# Fitting a nanobody to a DUF503 domain-containing protein

The site on this DUF503 domain-containing protein poses a problem of mixed chemistry. One helix presents arginines and histidines among aliphatic side chains, and beside it lie a glutamate, a phenylalanine and an asparagine. A binder has to cover the greasy surface without stranding the polar groups away from water.

The structures and binding outcomes here are all predictions, with no experimental measurements behind them.

Target sequence: MRVATARITLRLPQTSSLKDKRRILKSLIARVKHEFNVSISEVDELDNRRMAVLGVAFVSNDGQLNQRVIHRLVALIGHDPEILVEDSQSEVF

Starting nanobody: QVQLVESGGGLVQPGGSLRLSCAASGIILVISDAGWYRQAPGKQRELVARSEIPPKITYADSVKGRFTISRDNDKSTVYLQMNSLKPEDTAVYYCNIEYYNSRSGRFEDSWGQGTQVTVSS

A model of the two together, with the target as the first chain:
Amino acid sequence: MRVATARITLRLPQTSSLKDKRRILKSLIARVKHEFNVSISEVDELDNRRMAVLGVAFVSNDGQLNQRVIHRLVALIGHDPEILVEDSQSEVF
Amino acid sequence: QVQLVESGGGLVQPGGSLRLSCAASGIILVISDAGWYRQAPGKQRELVARSEIPPKITYADSVKGRFTISRDNDKSTVYLQMNSLKPEDTAVYYCNIEYYNSRSGRFEDSWGQGTQVTVSS
């Protein structure tokens, strides 16, 4: 059994309030869950309107499949014009 | 349902240009690998150009410098610009999209119907 995890650091340069940040992240998380069978939530920088850190986890038998899924997930997030992906780090256990 | 529709093929003289388009529906192109393949009569299908995620573009040696693959993710469309066409480029050209199917947990391929490119005087 393998568990893939990712920690994705985002900047939200146009966000004017925490309410705006939460709206953007809620929409993003819903899109990720629609396209990927993963667990995802905000895990750090909760009170920072211009940053977010997302945690992602999923179970798989194939380490190369896990990397491909993470790359597509990061590409989906980075396609949002209100979001800048600053960093992405992943591990497989 | 994933559907791919190619267009832009036709008859052209040697040295001419064509631009192929592949309109994809039912997939999110920005998270998918896309490519163009071709098959001439009596030959096996061969890779022409491929655009992958993370970004990586690969060309067959026979088309490097003459063909350019590109995509417009917002229009869900993949392009192949073909310049300096030669009779050897005559083939049916196929669009391929490899996408992640979250229900199956697998990467799956979809193919277009093909568009004929003929290079002759």

Numbering runs sequentially along each chain and follows no antibody scheme. Each mutant carries swaps in the nanobody and is compared with the baseline, the best design so far.

## 1. Val30 to Thr

With Val30 to Thr, the binder is predicted to hold the target less tightly. Either side chain at this CDR1 position rests against the target's His79, so the contacts do not explain the loss. Threonine trades a methyl for a hydroxyl, which may be costlier to bury. Valine stays.

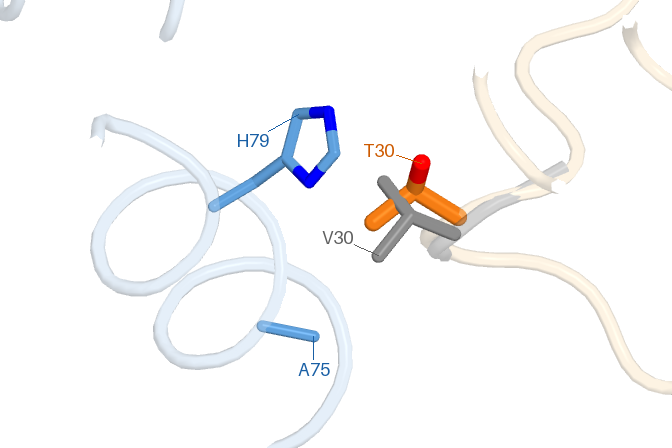
Val30 to Thr, with the old side chain gray, the new one orange, and target Ala75 and His79 blue. Each close-up shows one of several predicted models, with close polar atoms joined by dashes; a bond that most other predictions lack is treated as absent in the text.

## 2. Ile31 to Ala, Ile53 to Val, Phe107 to Leu

For the mutant combining Ile31 to Ala, Ile53 to Val and Phe107 to Leu, predicted binding improves. Each CDR loses some bulk. In CDR1, Ala31 gives up target Phe36, Ala75 and Leu76, but stays against Arg72 and adds a backbone hydrogen bond to it. In CDR2, Val53 still touches that arginine but loses its own backbone bond. In CDR3, Leu107 covers target Leu65, Arg68 and Arg72, as the phenylalanine did.

Elsewhere, binder Glu98 gains a salt bridge and a backbone hydrogen bond to target Arg72, and binder Val30 reaches target Leu76. Smaller side chains may let the loops settle better, though no single swap can take the credit. All three enter the baseline.

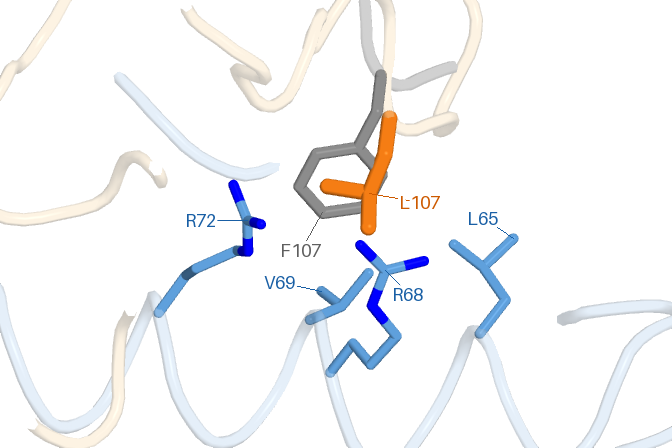
Phe107 to Leu beside target Leu65, Arg68, Val69 and Arg72.

## 3. Tyr100 to Asn, Ser102 to Met, Leu107 to Trp

Together, Tyr100 to Asn, Ser102 to Met and Leu107 to Trp are expected to make a far looser binder. In the baseline, Tyr100 lies against target Phe36 and Val69 and hydrogen-bonds to the Asn37 backbone, Ser102 touches the same phenylalanine, and Leu107 sits on the arginine-bearing helix. The mutant cannot be placed reliably, so its contacts are unknown. Removing one CDR3 ring while adding bulk nearby plausibly spoils the fit, and none of the swaps is kept.

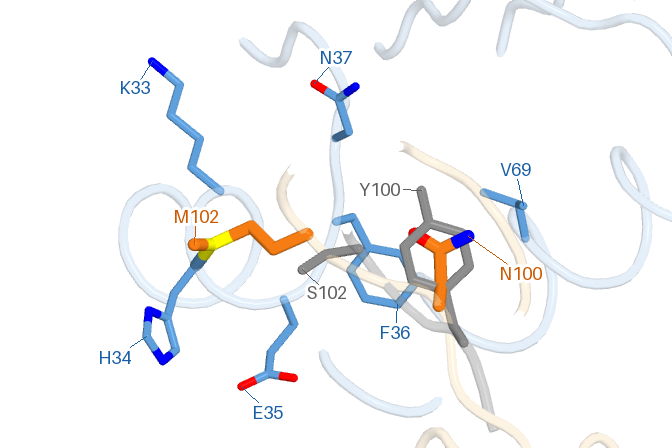
Ser102 to Met and Tyr100 to Asn, with target Glu35, Phe36, Asn37 and Val69.

## 4. Ser102 to Ile

For Ser102 to Ile, the computed call is better. Serine touches only Phe36 of the target, whereas isoleucine spans Glu35, Phe36 and Asn37, where a helix runs out into a loop. Even polar residues offer carbon surface, and a branched hydrocarbon probably covers it more fully than a small alcohol can. Ile102 joins the baseline.

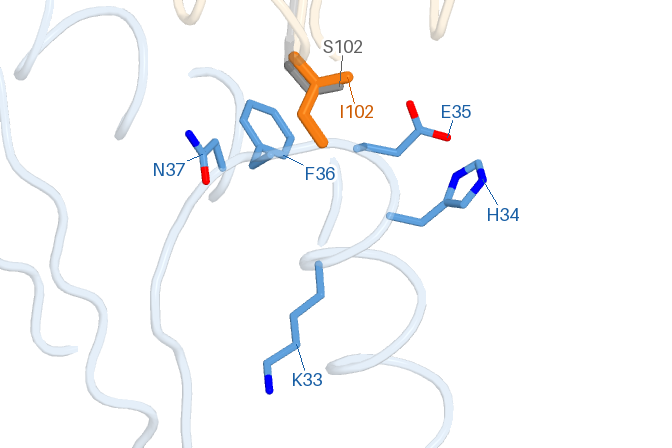
Ser102 to Ile alongside the target stretch from Lys33 to Asn37.

## 5. Leu107 to Phe

With Leu107 to Phe, the modelled complex is less tight than the baseline. The restored ring keeps target Leu65, Arg68 and Arg72 and adds Val69. However, binder Tyr100 loses its contact with target Glu35 and its hydrogen bond to the Asn37 backbone. The extra bulk seems to come at the expense of another part of CDR3, so leucine stays.

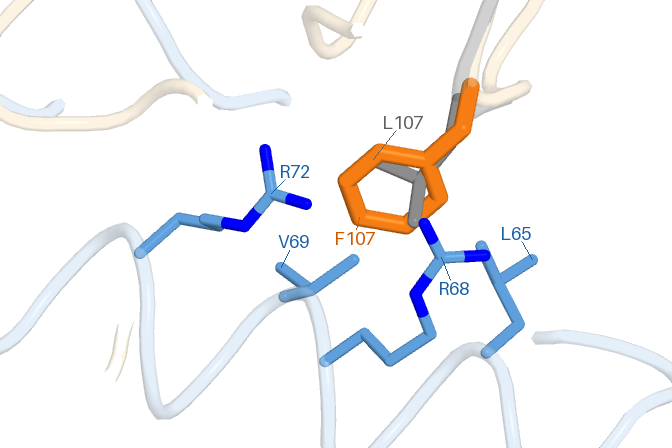
Leu107 to Phe among target Leu65, Arg68, Val69 and Arg72.

## 6. Ala31 to Leu

The Ala31 to Leu mutant's engagement with the target is predicted to fade sharply. In this baseline, alanine touches only target Arg72. Leucine reaches target Glu35, Phe36 and Leu76 and makes a backbone hydrogen bond to Arg72. Meanwhile, binder Val30 leaves target Leu76, and the framework's Asp74 loses its hydrogen bond to target His79. The larger side chain may act as a wedge, lifting its neighbours off the helix. Alanine is retained.

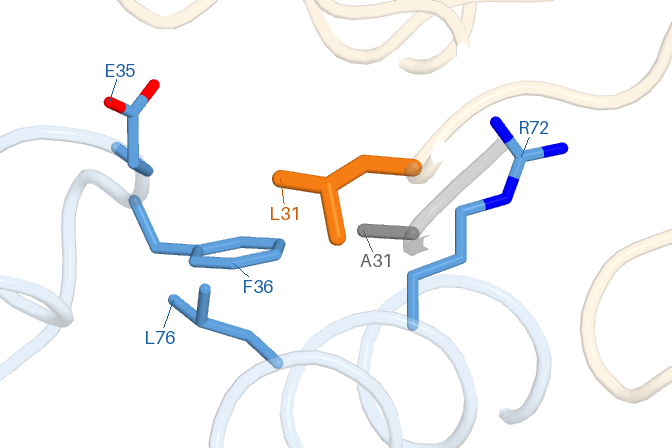
Ala31 to Leu with target Glu35, Phe36, Arg72 and Leu76.

## 7. Asp33 to Gln

With Asp33 to Gln, the binder is predicted to hold the target about as tightly as before. This CDR1 aspartate forms salt bridges with target Arg68 and Arg72, while glutamine simply lies against Arg72. Binder Val53 picks up target His71, and binder Leu107 picks up target Val69, which may offset the lost charge pairing. The charge therefore looks replaceable, but with no gain the baseline keeps aspartate.

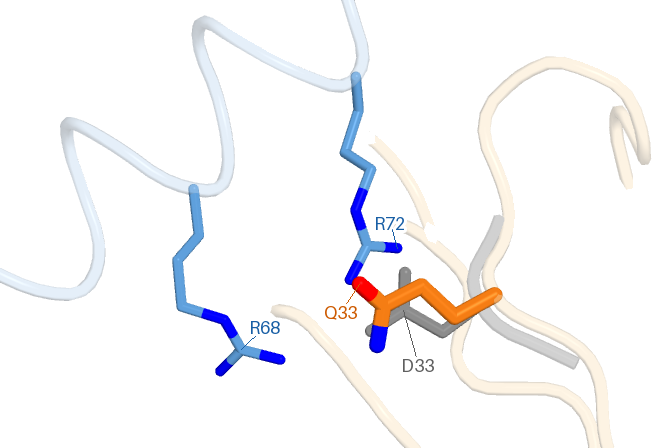
Asp33 to Gln facing target Arg68 and Arg72.

## 8. Tyr100 to Leu, Ile102 to Phe

In the Tyr100 to Leu and Ile102 to Phe mutant, computed binding is severely impaired. Leu100 keeps target Phe36 and Val69 but loses Glu35 and the hydrogen bond to the Asn37 backbone. Phe102 meets the same target residues as isoleucine. Position 100 may need a ring's reach, or position 102 may accommodate one poorly, and this pair cannot separate the two. Neither swap is kept.

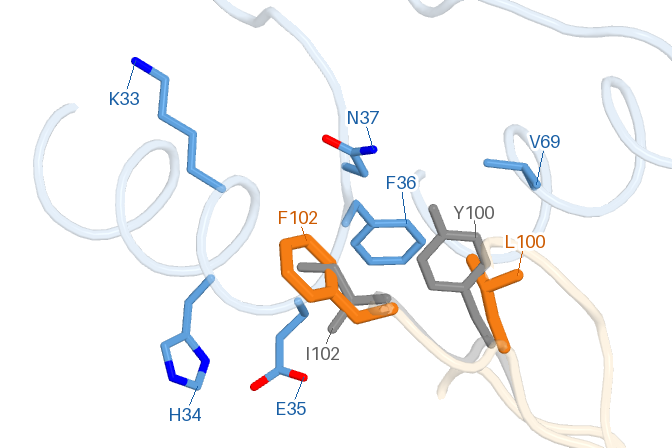
Ile102 to Phe and Tyr100 to Leu, with target Glu35, Phe36, Asn37 and Val69.

## 9. Ala31 to Ile, Ile102 to Pro, Leu107 to Phe

Ala31 to Ile, Ile102 to Pro and Leu107 to Phe are expected to give a looser binder than the baseline. Ile31 regains target Phe36, Ala75 and Leu76, Pro102 lets go of target Asn37, and Phe107 keeps leucine's partners. Binder Glu98 loses its salt bridge and backbone bond to target Arg72, and binder Val30 loses target Leu76.

Those same interactions appear when positions 31, 53 and 107 shrink in mutant 2, which suggests that restoring bulk undoes that seating. Proline may add a cost of its own. The baseline stands.

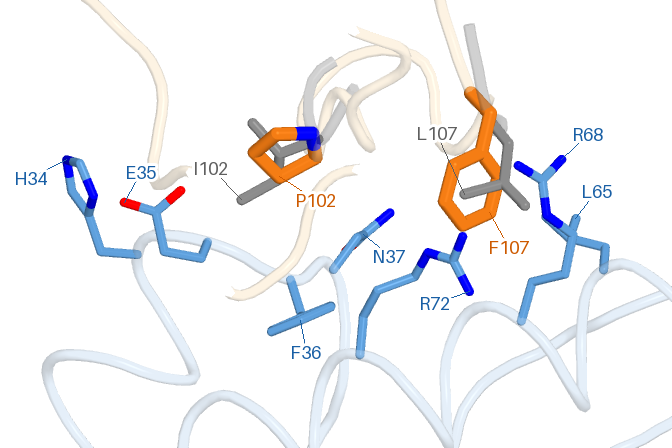
Ile102 to Pro and Leu107 to Phe, with target His34 to Asn37, Leu65, Arg68 and Arg72.

## 10. Val53 to Asp, Ile102 to Asn

For Val53 to Asp with Ile102 to Asn, the predicted call is far worse. One might expect Asp53 to pair with target Arg72, which valine touches. Instead it hydrogen-bonds to target His79, and binder Asp74 loses its bond to that histidine. Asn102 bonds to the target's His34 backbone and keeps Glu35 and Phe36, but leaves Asn37. The new hydrogen bonds probably fail to repay the cost of stripping water from these polar groups. Both swaps are dropped.

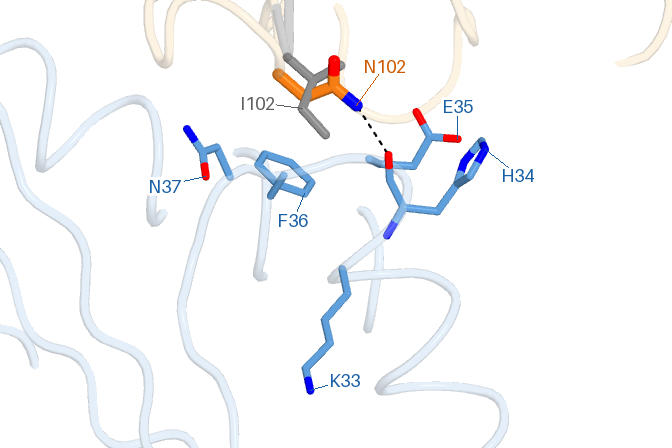
Ile102 to Asn beside the target segment from Lys33 to Asn37.

## 11. Ser32 to Asn, Ile102 to Arg, Gly105 to Leu

With Ser32 to Asn, Ile102 to Arg and Gly105 to Leu, the modelled complex is much less tight. In CDR1, Asn32 hydrogen-bonds to target Arg72, which serine only grazes. Arg102 bonds to the target's Lys33 backbone but leaves Asn37. In the same loop, Leu105 lands on that asparagine, whereas glycine just brushes target Leu65.

Binder Tyr100 loses target Glu35 and its bond to the Asn37 backbone, so CDR3 may be rearranging unfavourably. The blame cannot be assigned to one swap, and none carries forward.

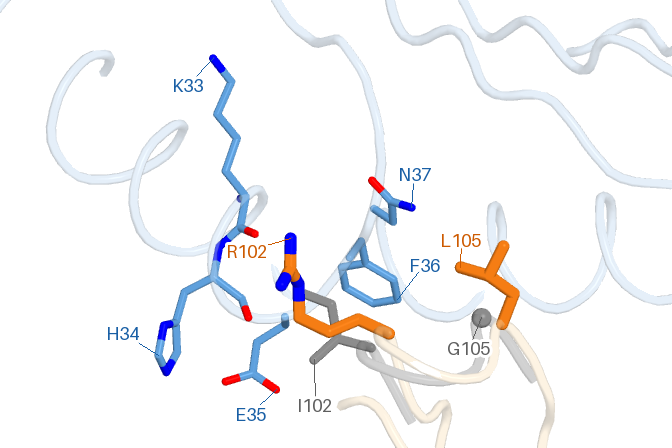
Ile102 to Arg and Gly105 to Leu, with target Lys33 through Asn37.

## 12. Ile28 to Val, Tyr100 to Phe

With Ile28 to Val and Tyr100 to Phe, engagement with the target is predicted to strengthen. Val28 in CDR1 touches target Glu35, just as isoleucine does. Phe100 gives up that glutamate and the backbone hydrogen bond, and sits against target Phe36, Asn37, Phe58 and Val69.

Without its hydroxyl, the ring may nestle further into this hydrophobic patch. The new contact with target Phe58 fits that reading, although neither swap is tested alone. Both enter the baseline.

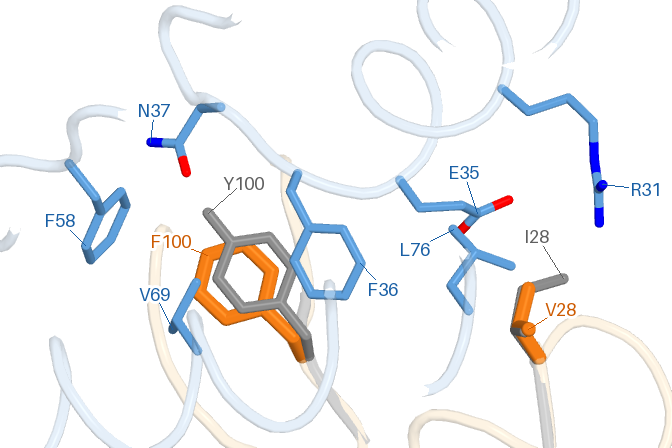
Tyr100 to Phe and Ile28 to Val, with target residues including Glu35, Phe36, Asn37, Phe58 and Val69.

## 13. Ala31 to Arg, Phe100 to Tyr

With Ala31 to Arg and Phe100 to Tyr, the binder is computed to hold on far less tightly. Arg31 forms a salt bridge with target Glu35, touches Leu76 and makes a backbone bond to Arg72. Yet binder Val28 loses that glutamate, and binder Val30 loses target Leu76 and His79. Tyr100 recovers its bond to the target's Asn37 backbone but leaves Phe58. As with leucine, bulk at position 31 seems to displace CDR1, though the tyrosine may share the cost. The baseline is unchanged.

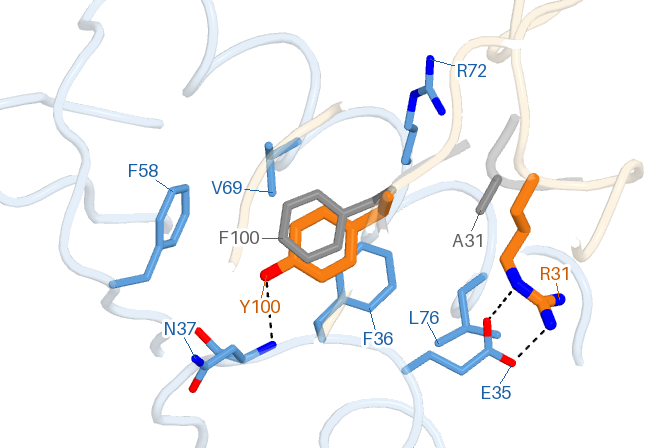
Phe100 to Tyr and Ala31 to Arg, with target Glu35, Phe36, Asn37, Phe58, Arg72 and Leu76.

## 14. Asp33 to Ser

For the Asp33 to Ser mutant, predicted binding is badly impaired. A hydrogen bond to target Arg72 replaces the salt bridges to Arg68 and Arg72. Binder Ala31 gains a backbone bond to target Arg72, while binder Phe100 loses target Phe58. Lost charge alone is an unlikely explanation, since neutral glutamine is tolerated on an earlier baseline. Serine may be too short to compensate through packing. Aspartate stays.

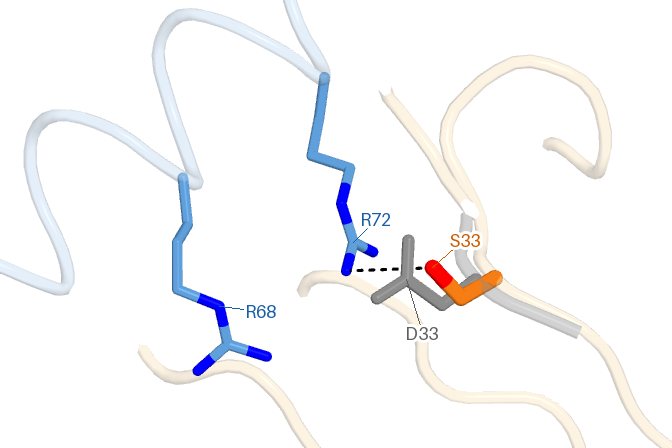
Asp33 to Ser opposite target Arg68 and Arg72.

## 15. Ala31 to Trp

Ala31 to Trp is expected to make a far looser binder. Alanine fits against target Arg72, but the mutant yields no trustworthy arrangement from which to read new contacts. Given the result for leucine, the simplest inference is that an indole has too little room here. The swap is discarded.

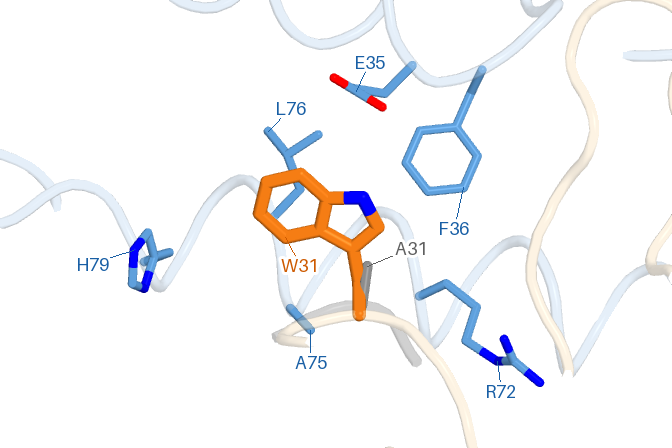
Ala31 to Trp with target Glu35, Phe36, Arg72, Ala75, Leu76 and His79.

## 16. Ser32 to Arg, Phe100 to Thr

For Ser32 to Arg with Phe100 to Thr, the computed call is far worse. The mutant's position on the target is uncertain, so only the old contacts can guide us. Threonine removes the ring that meets target Phe36, Phe58 and Val69, and arginine puts a positive charge where serine skims target Arg72. Either could hurt, and neither is kept.

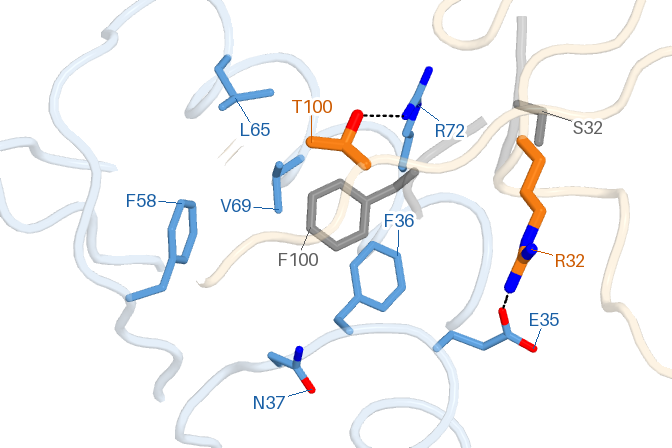
Phe100 to Thr and Ser32 to Arg, with target residues including Phe36, Phe58, Val69 and Arg72.

## 17. Ser32 to Val, Val53 to Ile, Leu107 to Phe

With Ser32 to Val, Val53 to Ile and Leu107 to Phe, the modelled complex is much less tight than the baseline. Position 32 still hardly reaches target Arg72, position 53 still rests on it, and Phe107 adds target Val69. Binder Val28 gains target Leu76, and binder Ala31 gains a backbone bond to target Arg72. These contacts do not explain the drop. Phe107 alone is unfavourable in mutant 5, so it may account for a part. The baseline holds.

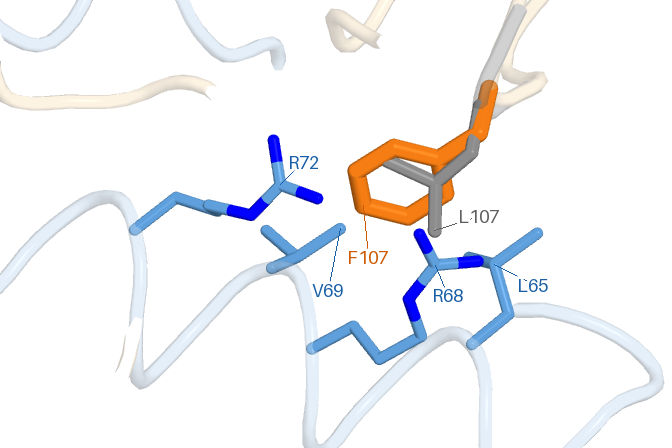
Leu107 to Phe next to target Leu65, Arg68, Val69 and Arg72.

## What this target wants

The best design overall is mutant 12, which is predicted to bind far better than the starting nanobody and has a confidently modelled interface. It carries Ile28 to Val, Ile31 to Ala, Ile53 to Val, Tyr100 to Phe, Ser102 to Ile and Phe107 to Leu.

Final nanobody: QVQLVESGGGLVQPGGSLRLSCAASGIVLVASDAGWYRQAPGKQRELVARSEVPPKITYADSVKGRFTISRDNDKSTVYLQMNSLKPEDTAVYYCNIEYFNIRSGRLEDSWGQGTQVTVSS

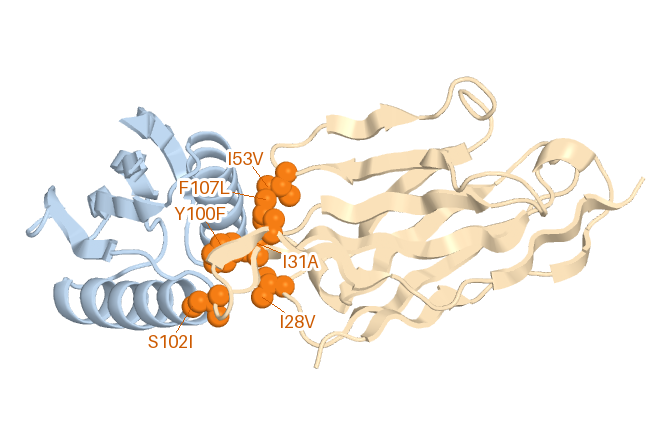
The final complex, with the target pale blue, the binder pale orange and side chains that differ from the start as orange spheres.

Around target Arg68 and Arg72, the predictions favor acidic partners and compact hydrocarbons. Binder Asp33 and Glu98 supply the salt bridges, with Ala31, Val53 and Leu107 fitting beside them. Position 33 tolerates glutamine but not serine.

Around target Phe36, they favor fuller hydrophobic cover from CDR3. Phe100 reaches target Phe58 and Val69, and Ile102 lies along the target from Glu35 to Asn37. At the rim, binder Val30 is preferred to threonine, and binder Asp74 hydrogen-bonds to target His79.

The predictions argue against bulk at binder position 31 and aromatic rings at 107. Less certainly, since the evidence comes from combined swaps, they also disfavor losing the ring at 100 or replacing Val53 and Ile102 with polar residues. A new contact is of little use here if making it pulls neighbouring residues off the target.